# Substitutions in a minibinder against a YgjP-like metallopeptidase domain

The starting design was a 63-residue minibinder with two helices and three strands, modelled with its third strand paired to a strand of the target, a YgjP-like metallopeptidase domain-containing protein from Actinomycetes. All structures, and every gain, loss or tie reported here, were computed rather than measured.

Target: MARRSGRRDPAQPSLLDPTAETEAPSPLVSSGAGAAPDGAGPAPTVVVRRSARRKRTVTAYREADSIVVLIPQRMTKADERVYVEDMVAKVLARESRTAAPRGDVALAERARELSERYLAPQLGHAPEPSSVTWVTNQNHRWGSCTPSSGAIRLSHRMQPMPSWVVDYVLLHELAHLVEASHSRRFWRLVNVYPEADKAQGYLEGFQAASGTTGAGRGDVG

Starting design: MISFEEFLKRVRKYMPDFDEEKAREYYEILLKMGGNFYIIKKGNSLEVYSNGRLLMIMMMPPQ

In silico complex, binder last:
């Protein structure tokens, strides 16, 4: 695995850097912290948990009506107050945004990684897209590429899909930067991806289960 | 799904000291959710999103 995707891309609000992870919170209920802030919306219920196994990290997530904050057992009470307040404010600020980050920077970084990993060995260079974005106005195709501009777009409907499905569609569109048709050369470029058959089956199954209304078959462009 | 090794690598790119046992706990929760997710780095924090919704923030306090 290459570790060369390290430039931050400020196409979204400053300080955003992309990689992909998710986590579901554990249920907890607490009263005693987080009374409603003056002059703001209602304060959430805040649940603080200390763990001896935590060395430094502080983690926060929303669980139903509560915000759970996990901190190291050894954190002082003064530090606890500072970091809990900070983390709660961060969660609330992200939840109040009118538009969450779409992850375009992460998607573009992943596309460059795939190009270097799967295409460069075959071509002698990694084709580089000019842009890679999630789009909401593309419901008949999973992905598309405009080779003249180098722009690649993936349907937002793919955002909940496994990463190996997204990778497959990215690689397919990247190959169009050098091969416009689905020629023998195109398939030679794409077929190196080990999960190609699984990804195609997933897209077909996804469409049958959730996309039979109006979407028809998903196209990879 | 990305593998656990790939998940750990992504987290450690930004938080080199991140505990592997904690990463495993978080990864198991991700497996139950079954979706594609992404991480955005902001300073010394990582924000985890799925479908544009914030799921989690992880932070490394300064020493």
């Amino acid at each position: 695995m290459a570790r060369r995707s390290g430039r931050r891309d400020p196409a979204q609000p400053s300080l955003l850097d992309p990689t992909a992870e998710t986590e579901a919170p554990s249920p907890l209920v607490s009263s005693g912290a987080g009374a409603a802030p003056d002059g703001a919306g209602p304060a959430p219920t805040v649940v603080v948990r200390r763990s001896a196994r935590r060395k430094r990290t502080v983690t926060a997530y929303r669980e139903a009506d509560s915000i759970v904050v996990l901190i190291p057992q050894r954190m002082t009470k003064a530090d606890e107050r500072v970091y809990v307040e900070d983390m709660v404010a961060k969660v609330l600020a992200r939840e109040s945004r009118t538009a969450a980050p779409r992850g375009d920077v992460a998607l573009a970084e992943r596309a460059r990684e795939l190009s270097e990993r799967y295409l460069a060995p075959q071509l002698g260079h990694a084709p580089e897209p000019s842009s890679v974005t999630w789009v909401t106005n593309q419901n008949h195709r999973w992905g598309s590429c405009t080779p003249s501009s180098g722009a690649i777009r993936l349907s937002h409907r793919m955002q909940p899909m496994p990463s190996w499905v997204v990778d497959y569609v990215l690689l397919h569109e990247l190959a169009h930067l050098v091969e416009a048709s689905h020629s023998r050369r195109f398939w030679r470029l794409v077929n190196v991806y080990p999960e190609a058959d699984k990804a195609q089956g997933y897209l077909e199954g996804f469409q049958a289960a959730s996309g039979t209304t109006g979407a028809g078959r998903g196209d990879v462009g | 799904m990305i593998s656990f090794e790939e998940f750990l690598k992504r987290v450690r790119k930004y938080m080199p000291d991140f505990d592997e046992e904690k990463a495993r706990e978080y990864y198991e929760i991700l497996l139950k959710m079954g979706g594609n997710f992404y991480i955005i780095k902001k300073g010394n924090s990582l924000e985890v999103y799925s479908n544009g919704r914030l799921l989690m923030i992880m932070m490394m306090p300064p020493q």

Binder Ile57 and Met59 made backbone hydrogen bonds to target Ala60 and Val58 and, with binder Leu54, lay against the target helix spanning Tyr83 to Arg94. Binder Tyr38, Ile40 and Tyr49 met the target loop around Pro101, while the binder's second helix faced the basic loop containing target Arg53 and Arg54. Each design was made from the best one so far, called the parent.

## Design 1: P61I

Binder Pro61, just beyond the third strand, touched target Arg56, Val58 and Tyr83. Versus the parent, P61I was predicted to bind better, and it was carried forward.

In a shifted pose, Ile61 paired its backbone with that of target Arg56 and also reached target Thr57, Pro72 and Met75. Isoleucine has the amide hydrogen that proline lacks, so it probably extended the strand pairing while covering more nonpolar surface.

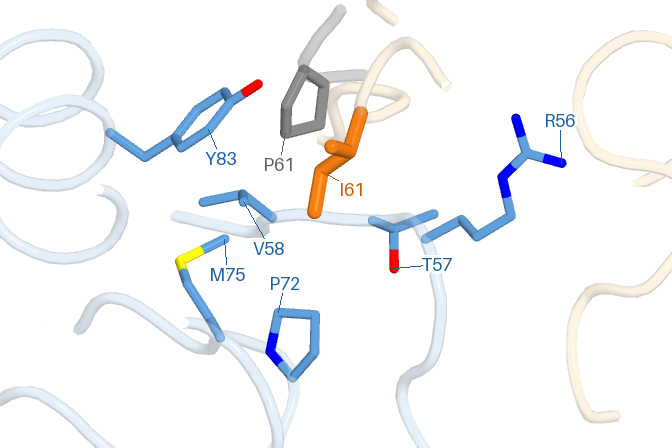
P61I, with the old side chain gray, the new one orange, and target Arg56, Thr57, Val58, Pro72, Met75 and Tyr83 blue. Here and below, any dashes link polar atoms that lie close in one sampled model; the text follows the consensus of the predictions, so the two can differ.

## Design 2: N36Y and N51Y

In the parent, binder loop residues Asn36 and Asn51 had no lasting contact with the target. Against that baseline, N36Y with N51Y raised predicted affinity, and both were kept.

Tyr36 lay against target Arg110 and hydrogen-bonded to the backbone of target Ala106. Tyr51 contacted target Leu107, Arg110, Trp134, Ser163 and Val166, with a hydrogen bond to Asp167. The rings plausibly enlarged the interface, though their contributions could not be separated.

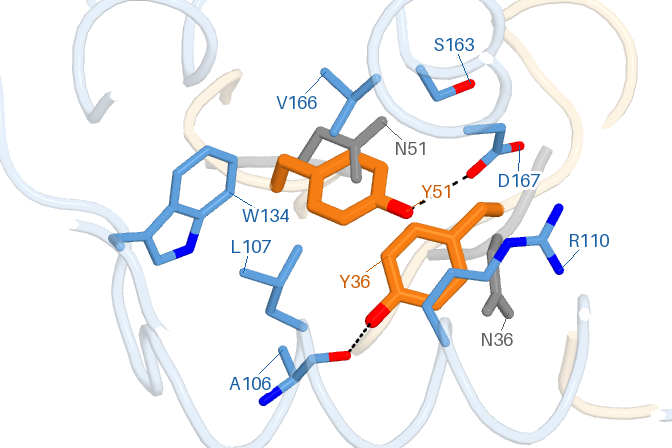
N36Y and N51Y near target Ala106, Arg110, Trp134 and Asp167, with the parent laid onto the new pose.

## Design 3: S50Q and Y51F

Binder Ser50 grazed target Gln159 and Ser163, while binder Tyr51 occupied the patch around target Trp134. The binder bearing S50Q and Y51F was predicted to engage the target far less tightly than the parent, which was retained.

The pose moved, and neither new residue held a contact. Losing the hydroxyl's bond to target Asp167 or crowding by the longer glutamine could have been responsible.

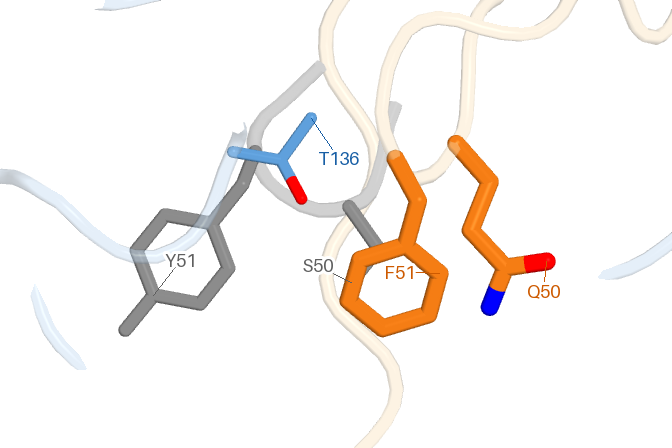
S50Q and Y51F with target Thr136, the parent overlaid on the new pose.

## Design 4: Y36E and L54D

Binder Tyr36 rested on target Arg110, and binder Leu54 on target Val91 and Arg94. Predicted affinity for the Y36E and L54D variant went down sharply, and it was dropped.

No reliable pose emerged, so new contacts could not be assigned. Burying a carboxylate against valine would probably be costly, but the lost ring may also have mattered.

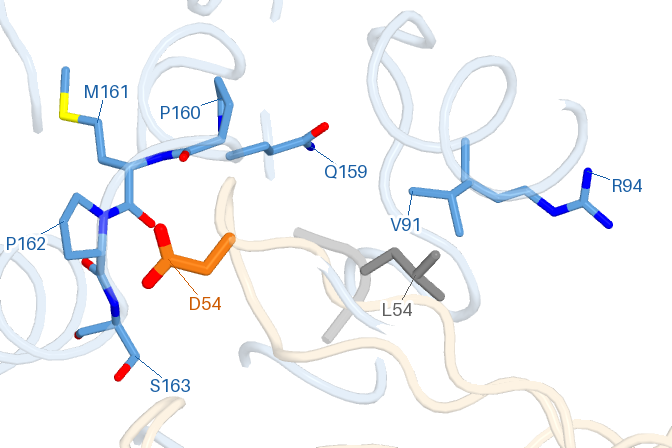
L54D laid onto the parent's pose, with target Val91, Arg94 and Gln159 through Ser163.

## Design 5: K22D

Binder Lys22, in the second helix, hydrogen-bonded to target Ser51 and lay against the like-charged target Arg53 and Arg54. With K22D, recognition of the target was expected to continue essentially unaltered, so the parent stayed.

Asp22 hydrogen-bonded to target Thr57 and the backbone of target Lys55. Relief of repulsion may have been offset by losses elsewhere, including binder Met60's contact with target Arg56.

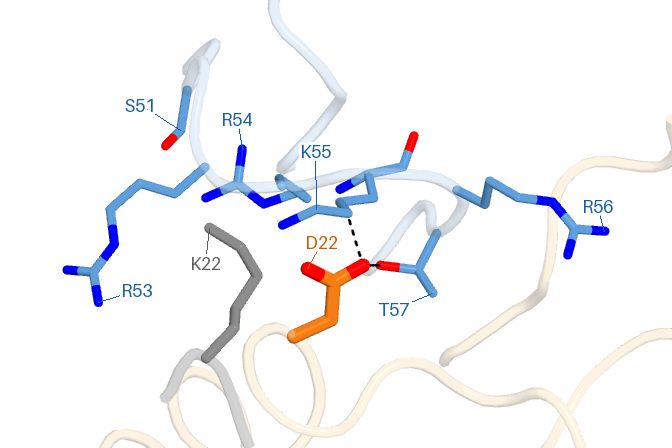
K22D beside target Ser51 and Arg53 through Thr57.

## Design 6: Y51D

Binder Tyr51 lay among target Leu107, Trp134 and Val166 and bonded to target Asp167. Versus the parent, Y51D was predicted to bind far worse and was set aside.

The binder shifted, leaving Asp51 only brushing target Gln159. A negative charge probably suited neither the nonpolar patch nor the acidic target Asp167, and no new contact at this position replaced those of the ring.

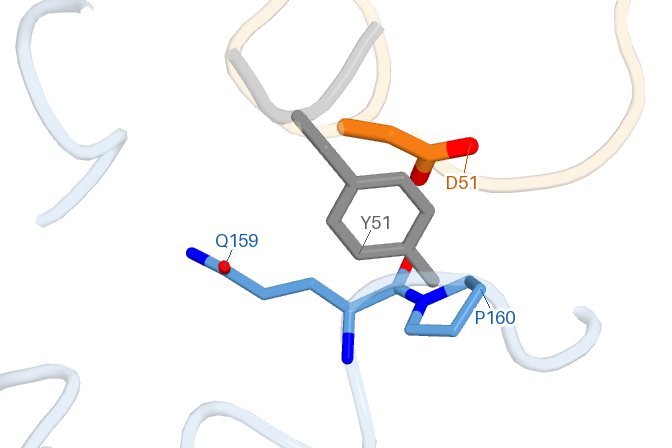
Y51D near target Gln159 and Pro160, with the parent laid onto the new pose.

## Design 7: S50A and P62I

Binder Ser50 lightly touched target Gln159 and Ser163, and binder Pro62 skimmed target Tyr83. With the parent as baseline, S50A with P62I lowered computed affinity, and neither was kept.

Ala50 had no persistent partner, and Ile62 remained marginal. Several distant contacts disappeared, including binder Met56 on target Tyr61, but the local contacts did not explain the decline.

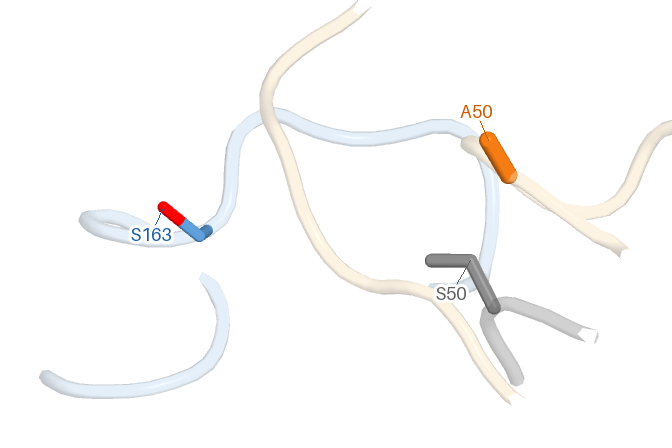
S50A beside target Ser163.

## Design 8: Y38W

Binder Tyr38, in the first strand, contacted target Pro101, Arg102 and Ala106 and hydrogen-bonded to the Pro101 backbone. The binder bearing Y38W was modelled as engaging the target much less tightly than the parent and was discarded.

Trp38 found no stable contact, the pose changed, and binder Ile40 left target Pro101. The bulkier ring, lacking a hydroxyl, probably could not reproduce tyrosine's fit against this loop.

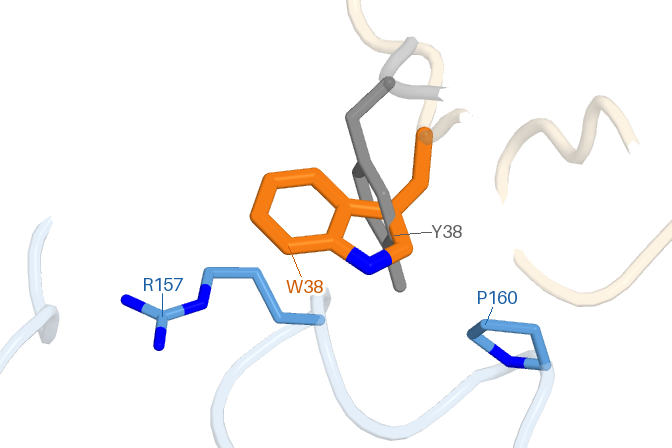
Y38W with target Arg157 and Pro160, the parent overlaid on the new pose.

## Design 9: I61F

Binder Ile61 sat among target Arg56, Thr57, Val58, Pro72, Met75 and Tyr83. Predicted affinity for the I61F variant went down, so isoleucine stayed.

Phe61 preserved the backbone bond but lost target Thr57, Val58 and Pro72. Shape seemed to matter beyond hydrophobicity, with the flat ring fitting less well than the branched chain.

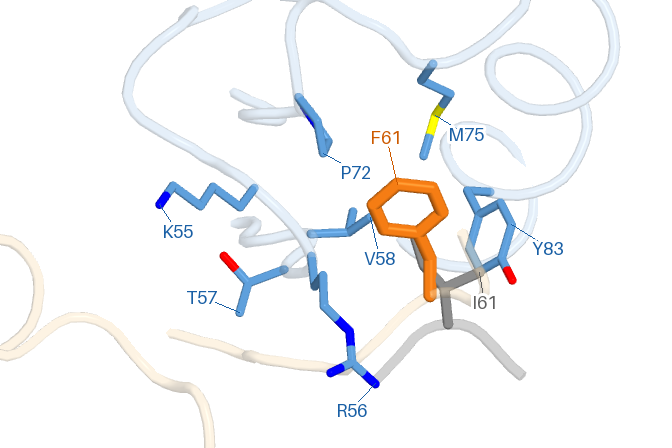
I61F among target Arg56, Val58, Pro72, Met75 and Tyr83.

## Design 10: Y49M and M58L

Binder Tyr49 hydrogen-bonded to target Arg97 and covered target Pro101, while binder Met58 touched target Thr59. With Y49M and M58L, recognition was expected to deteriorate greatly, and the parent stood.

In an altered pose, Leu58 still met target Thr59, but Met49 traded its partners for target Arg94. This suggested the lost tyrosine as the cause, although neither substitution was tried alone.

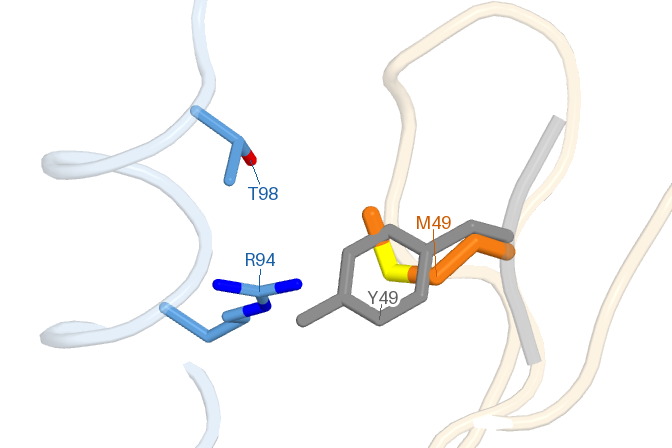
Y49M near target Arg94 and Thr98, with the parent laid onto the new pose.

## Design 11: Y26D

Binder Tyr26, in the second helix, hydrogen-bonded to target Arg54 and leaned on target Thr59 and Leu70. Versus the parent, Y26D was predicted to bind better, and this design became the new parent.

Asp26 formed a salt bridge with target Arg54 and a hydrogen bond to target Thr59. Binder Glu25 also paired with that arginine. Charge complementarity with the basic loop apparently outweighed the lost bridge between binder Glu21 and target Arg53.

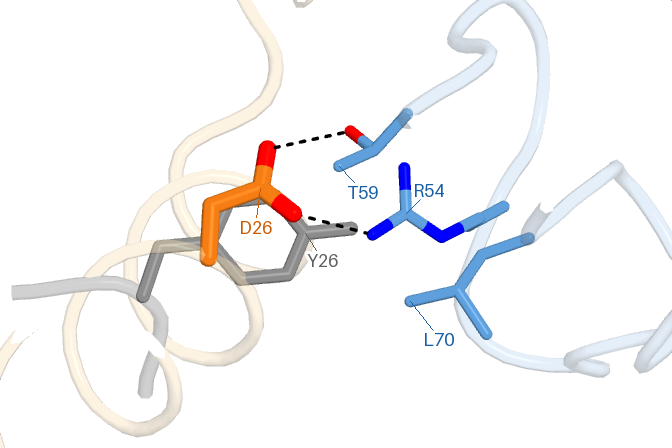
Y26D beside target Arg54, Thr59 and Leu70.

## Design 12: Y51I and R53L

Binder Tyr51 still covered the patch around target Trp134, and the binder's own Arg53 touched target Pro160. Relative to the parent, Y51I with R53L greatly lowered predicted affinity, and the pair was dropped.

The pose shifted, with Ile51 merely grazing target Gln159 and Leu53 grazing target Arg102. Isoleucine's inability to make a side-chain hydrogen bond may have contributed, but the two effects were not separable.

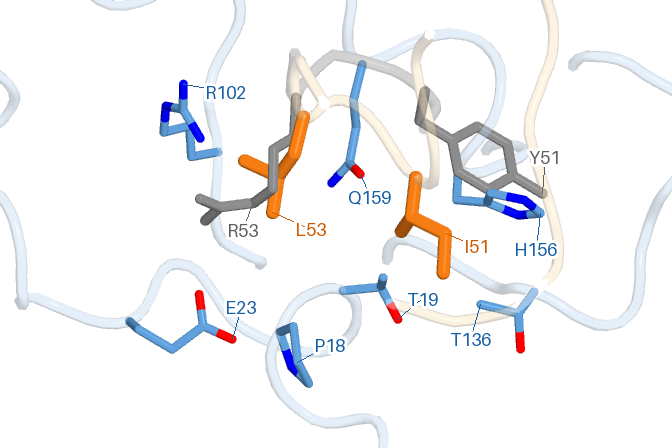
Y51I and R53L with target Arg102, Thr136, His156 and Gln159, the parent overlaid on the new pose.

## Design 13: K22D alongside Asp26

Binder Lys22 now touched target Arg53, Arg54 and Thr57, bonding to the backbone of the first. The binder bearing K22D was predicted to engage the target about as tightly as the parent, which remained in place.

Asp22 hydrogen-bonded to the target backbone from Lys55 through Thr57, while binder Tyr38 lost target Arg102 and binder Met60 lost target Arg56. Gains and losses again seemed to cancel.

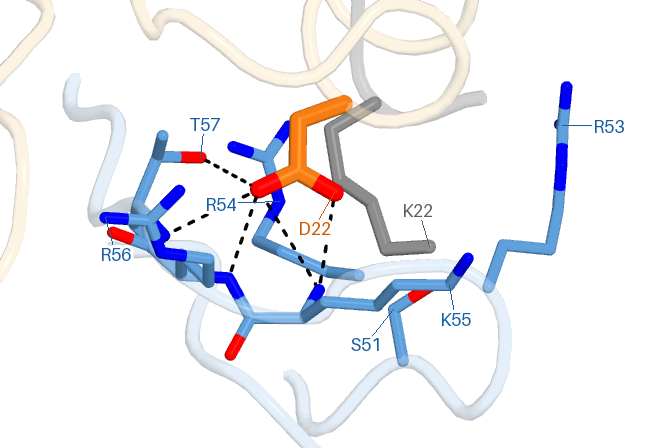
K22D with target Ser51, Arg53, Arg54, Lys55, Arg56 and Thr57.

## Design 14: Y36S and Y49I

Binder Tyr36 contacted target Arg110 and Ser163, and binder Tyr49 rested on target Pro101. Predicted affinity for the Y36S and Y49I variant fell steeply, and it was not kept.

Ser36 held no contact, Ile49 scarcely reached target Arg94, and the displaced binder lost packing on target Pro101 and Arg102. The smaller side chains probably could not span the gaps that one or both rings had filled.

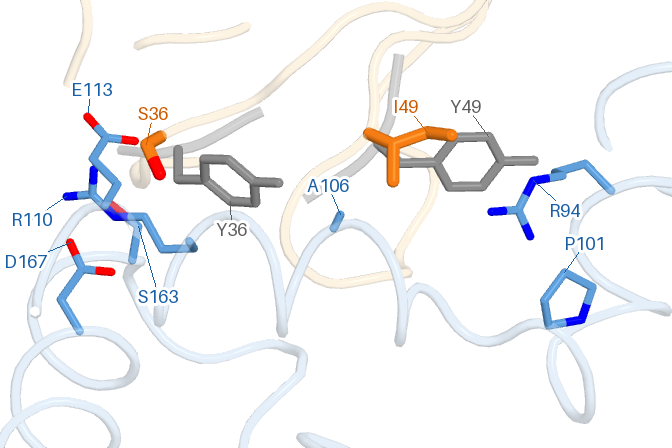
Y36S and Y49I with target Arg94, Pro101, Arg110 and Ser163.

## Design 15: R53F and I61V

Binder Arg53 lay on target Pro160, and binder Ile61 filled the site lined by target Val58, Pro72, Met75 and Tyr83. With R53F and I61V, recognition was expected to deteriorate, so neither was adopted.

In a shifted pose, Phe53 reached target Arg102, Trp134, Thr136, His156 and Gln159, but Val61 lost target Val58 and Pro72. Valine may have underfilled its site, or the new ring may have pulled the binder away from other contacts.

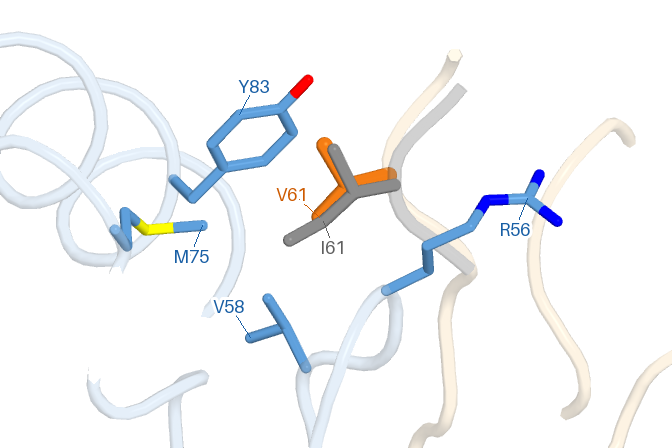
I61V near target Arg56, Val58, Met75 and Tyr83, with the parent laid onto the new pose.

## Design 16: D17T and Y36I

Binder Asp17 only brushed target Arg56, whereas binder Tyr36 lay against target Arg110 and bonded through its backbone to target Ser163. Versus the parent, D17T with Y36I was predicted to bind worse and was set aside.

Thr17 had no regular partner, and Ile36 touched only target Ser163. Lost aromatic packing was a plausible cause, though removing an acid near the basic loop could also have counted.

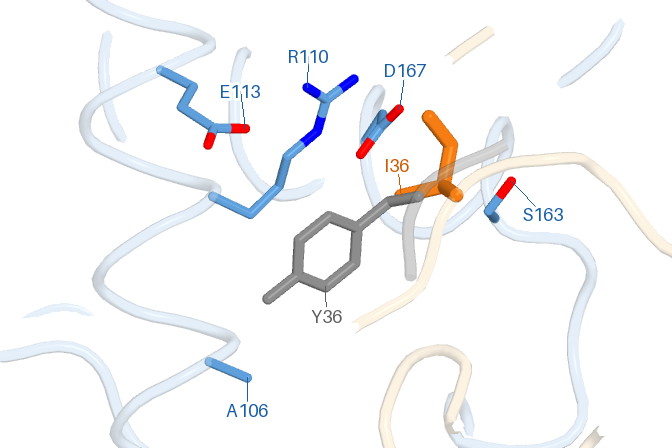
Y36I with target Ala106, Arg110, Glu113, Ser163 and Asp167.

## Design 17: K22D and Y51N

Binder Lys22 faced target Arg53, Arg54 and Thr57, while binder Tyr51 contacted target Trp134, Ser163, Val166 and their neighbours. With the parent as baseline, K22D with Y51N raised predicted affinity, and both were kept.

Asp22 again bonded to the target backbone from Lys55 through Thr57. Asn51 settled on target Gln159 and Pro160, and binder Tyr36 left target Arg110 for the patch Tyr51 had vacated. Since K22D alone had been neutral on this parent, the gain appeared to need Y51N, by itself or together with Asp22. A small, uncharged polar residue may have let the other tyrosine take over.

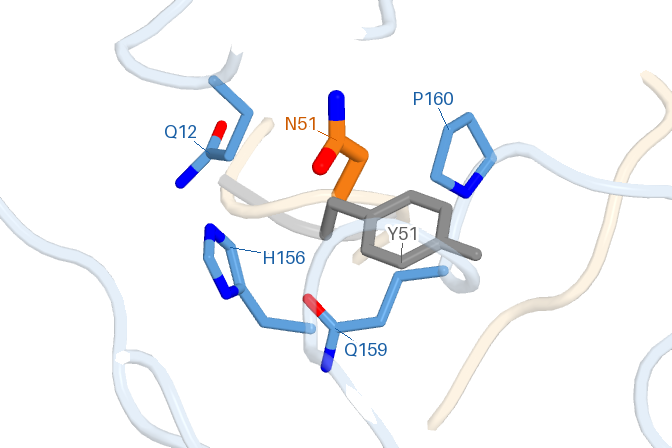
Y51N near target His156, Gln159 and Pro160, with the parent laid onto the new pose.

## The final design: K22D, Y26D, N36Y and P61I

Design 17 was the best overall and was predicted to bind far better than the start, with a confidently modelled interface. Binder position 51 had returned to its original asparagine.

Final design: MISFEEFLKRVRKYMPDFDEEDAREDYEILLKMGGYFYIIKKGNSLEVYSNGRLLMIMMMIPQ

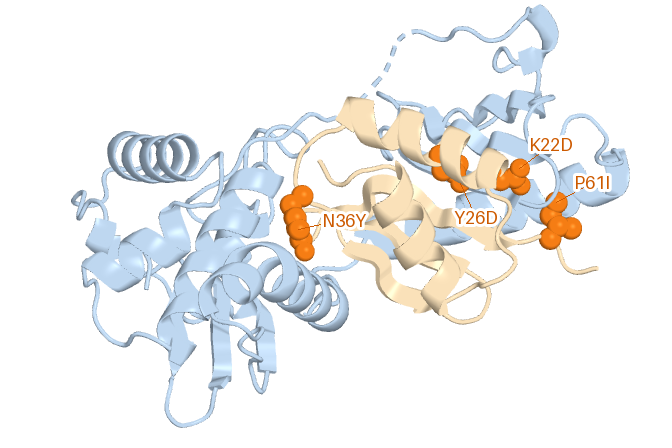
The final complex, with the target pale blue, the binder pale orange and side chains that differ from the start as orange spheres.

## What this target wants from a binder

The predictions favored a binder strand paired with target Arg56 through Ala60 and carrying nonpolar side chains at binder positions 54, 57, 59 and 61. Isoleucine suited position 61 better than proline or phenylalanine. They also favored an acidic second helix facing target Arg54, most clearly aspartate at binder position 26, whereas aspartate at 22 was neutral alone.

Across the rest of the site, the predictions favored binder tyrosines at 38 and 49 against the target's Pro101 loop, and a tyrosine on target Trp134 and Val166. That ring could come from binder position 51 or, in the best design, from 36 with asparagine at 51. They disfavored tryptophan at binder position 38 and aspartate at 51. On the weaker evidence of paired substitutions, they also argued against a charge at 54, a purely nonpolar residue at 51, and replacing binder Tyr36, Tyr49 or Ser50.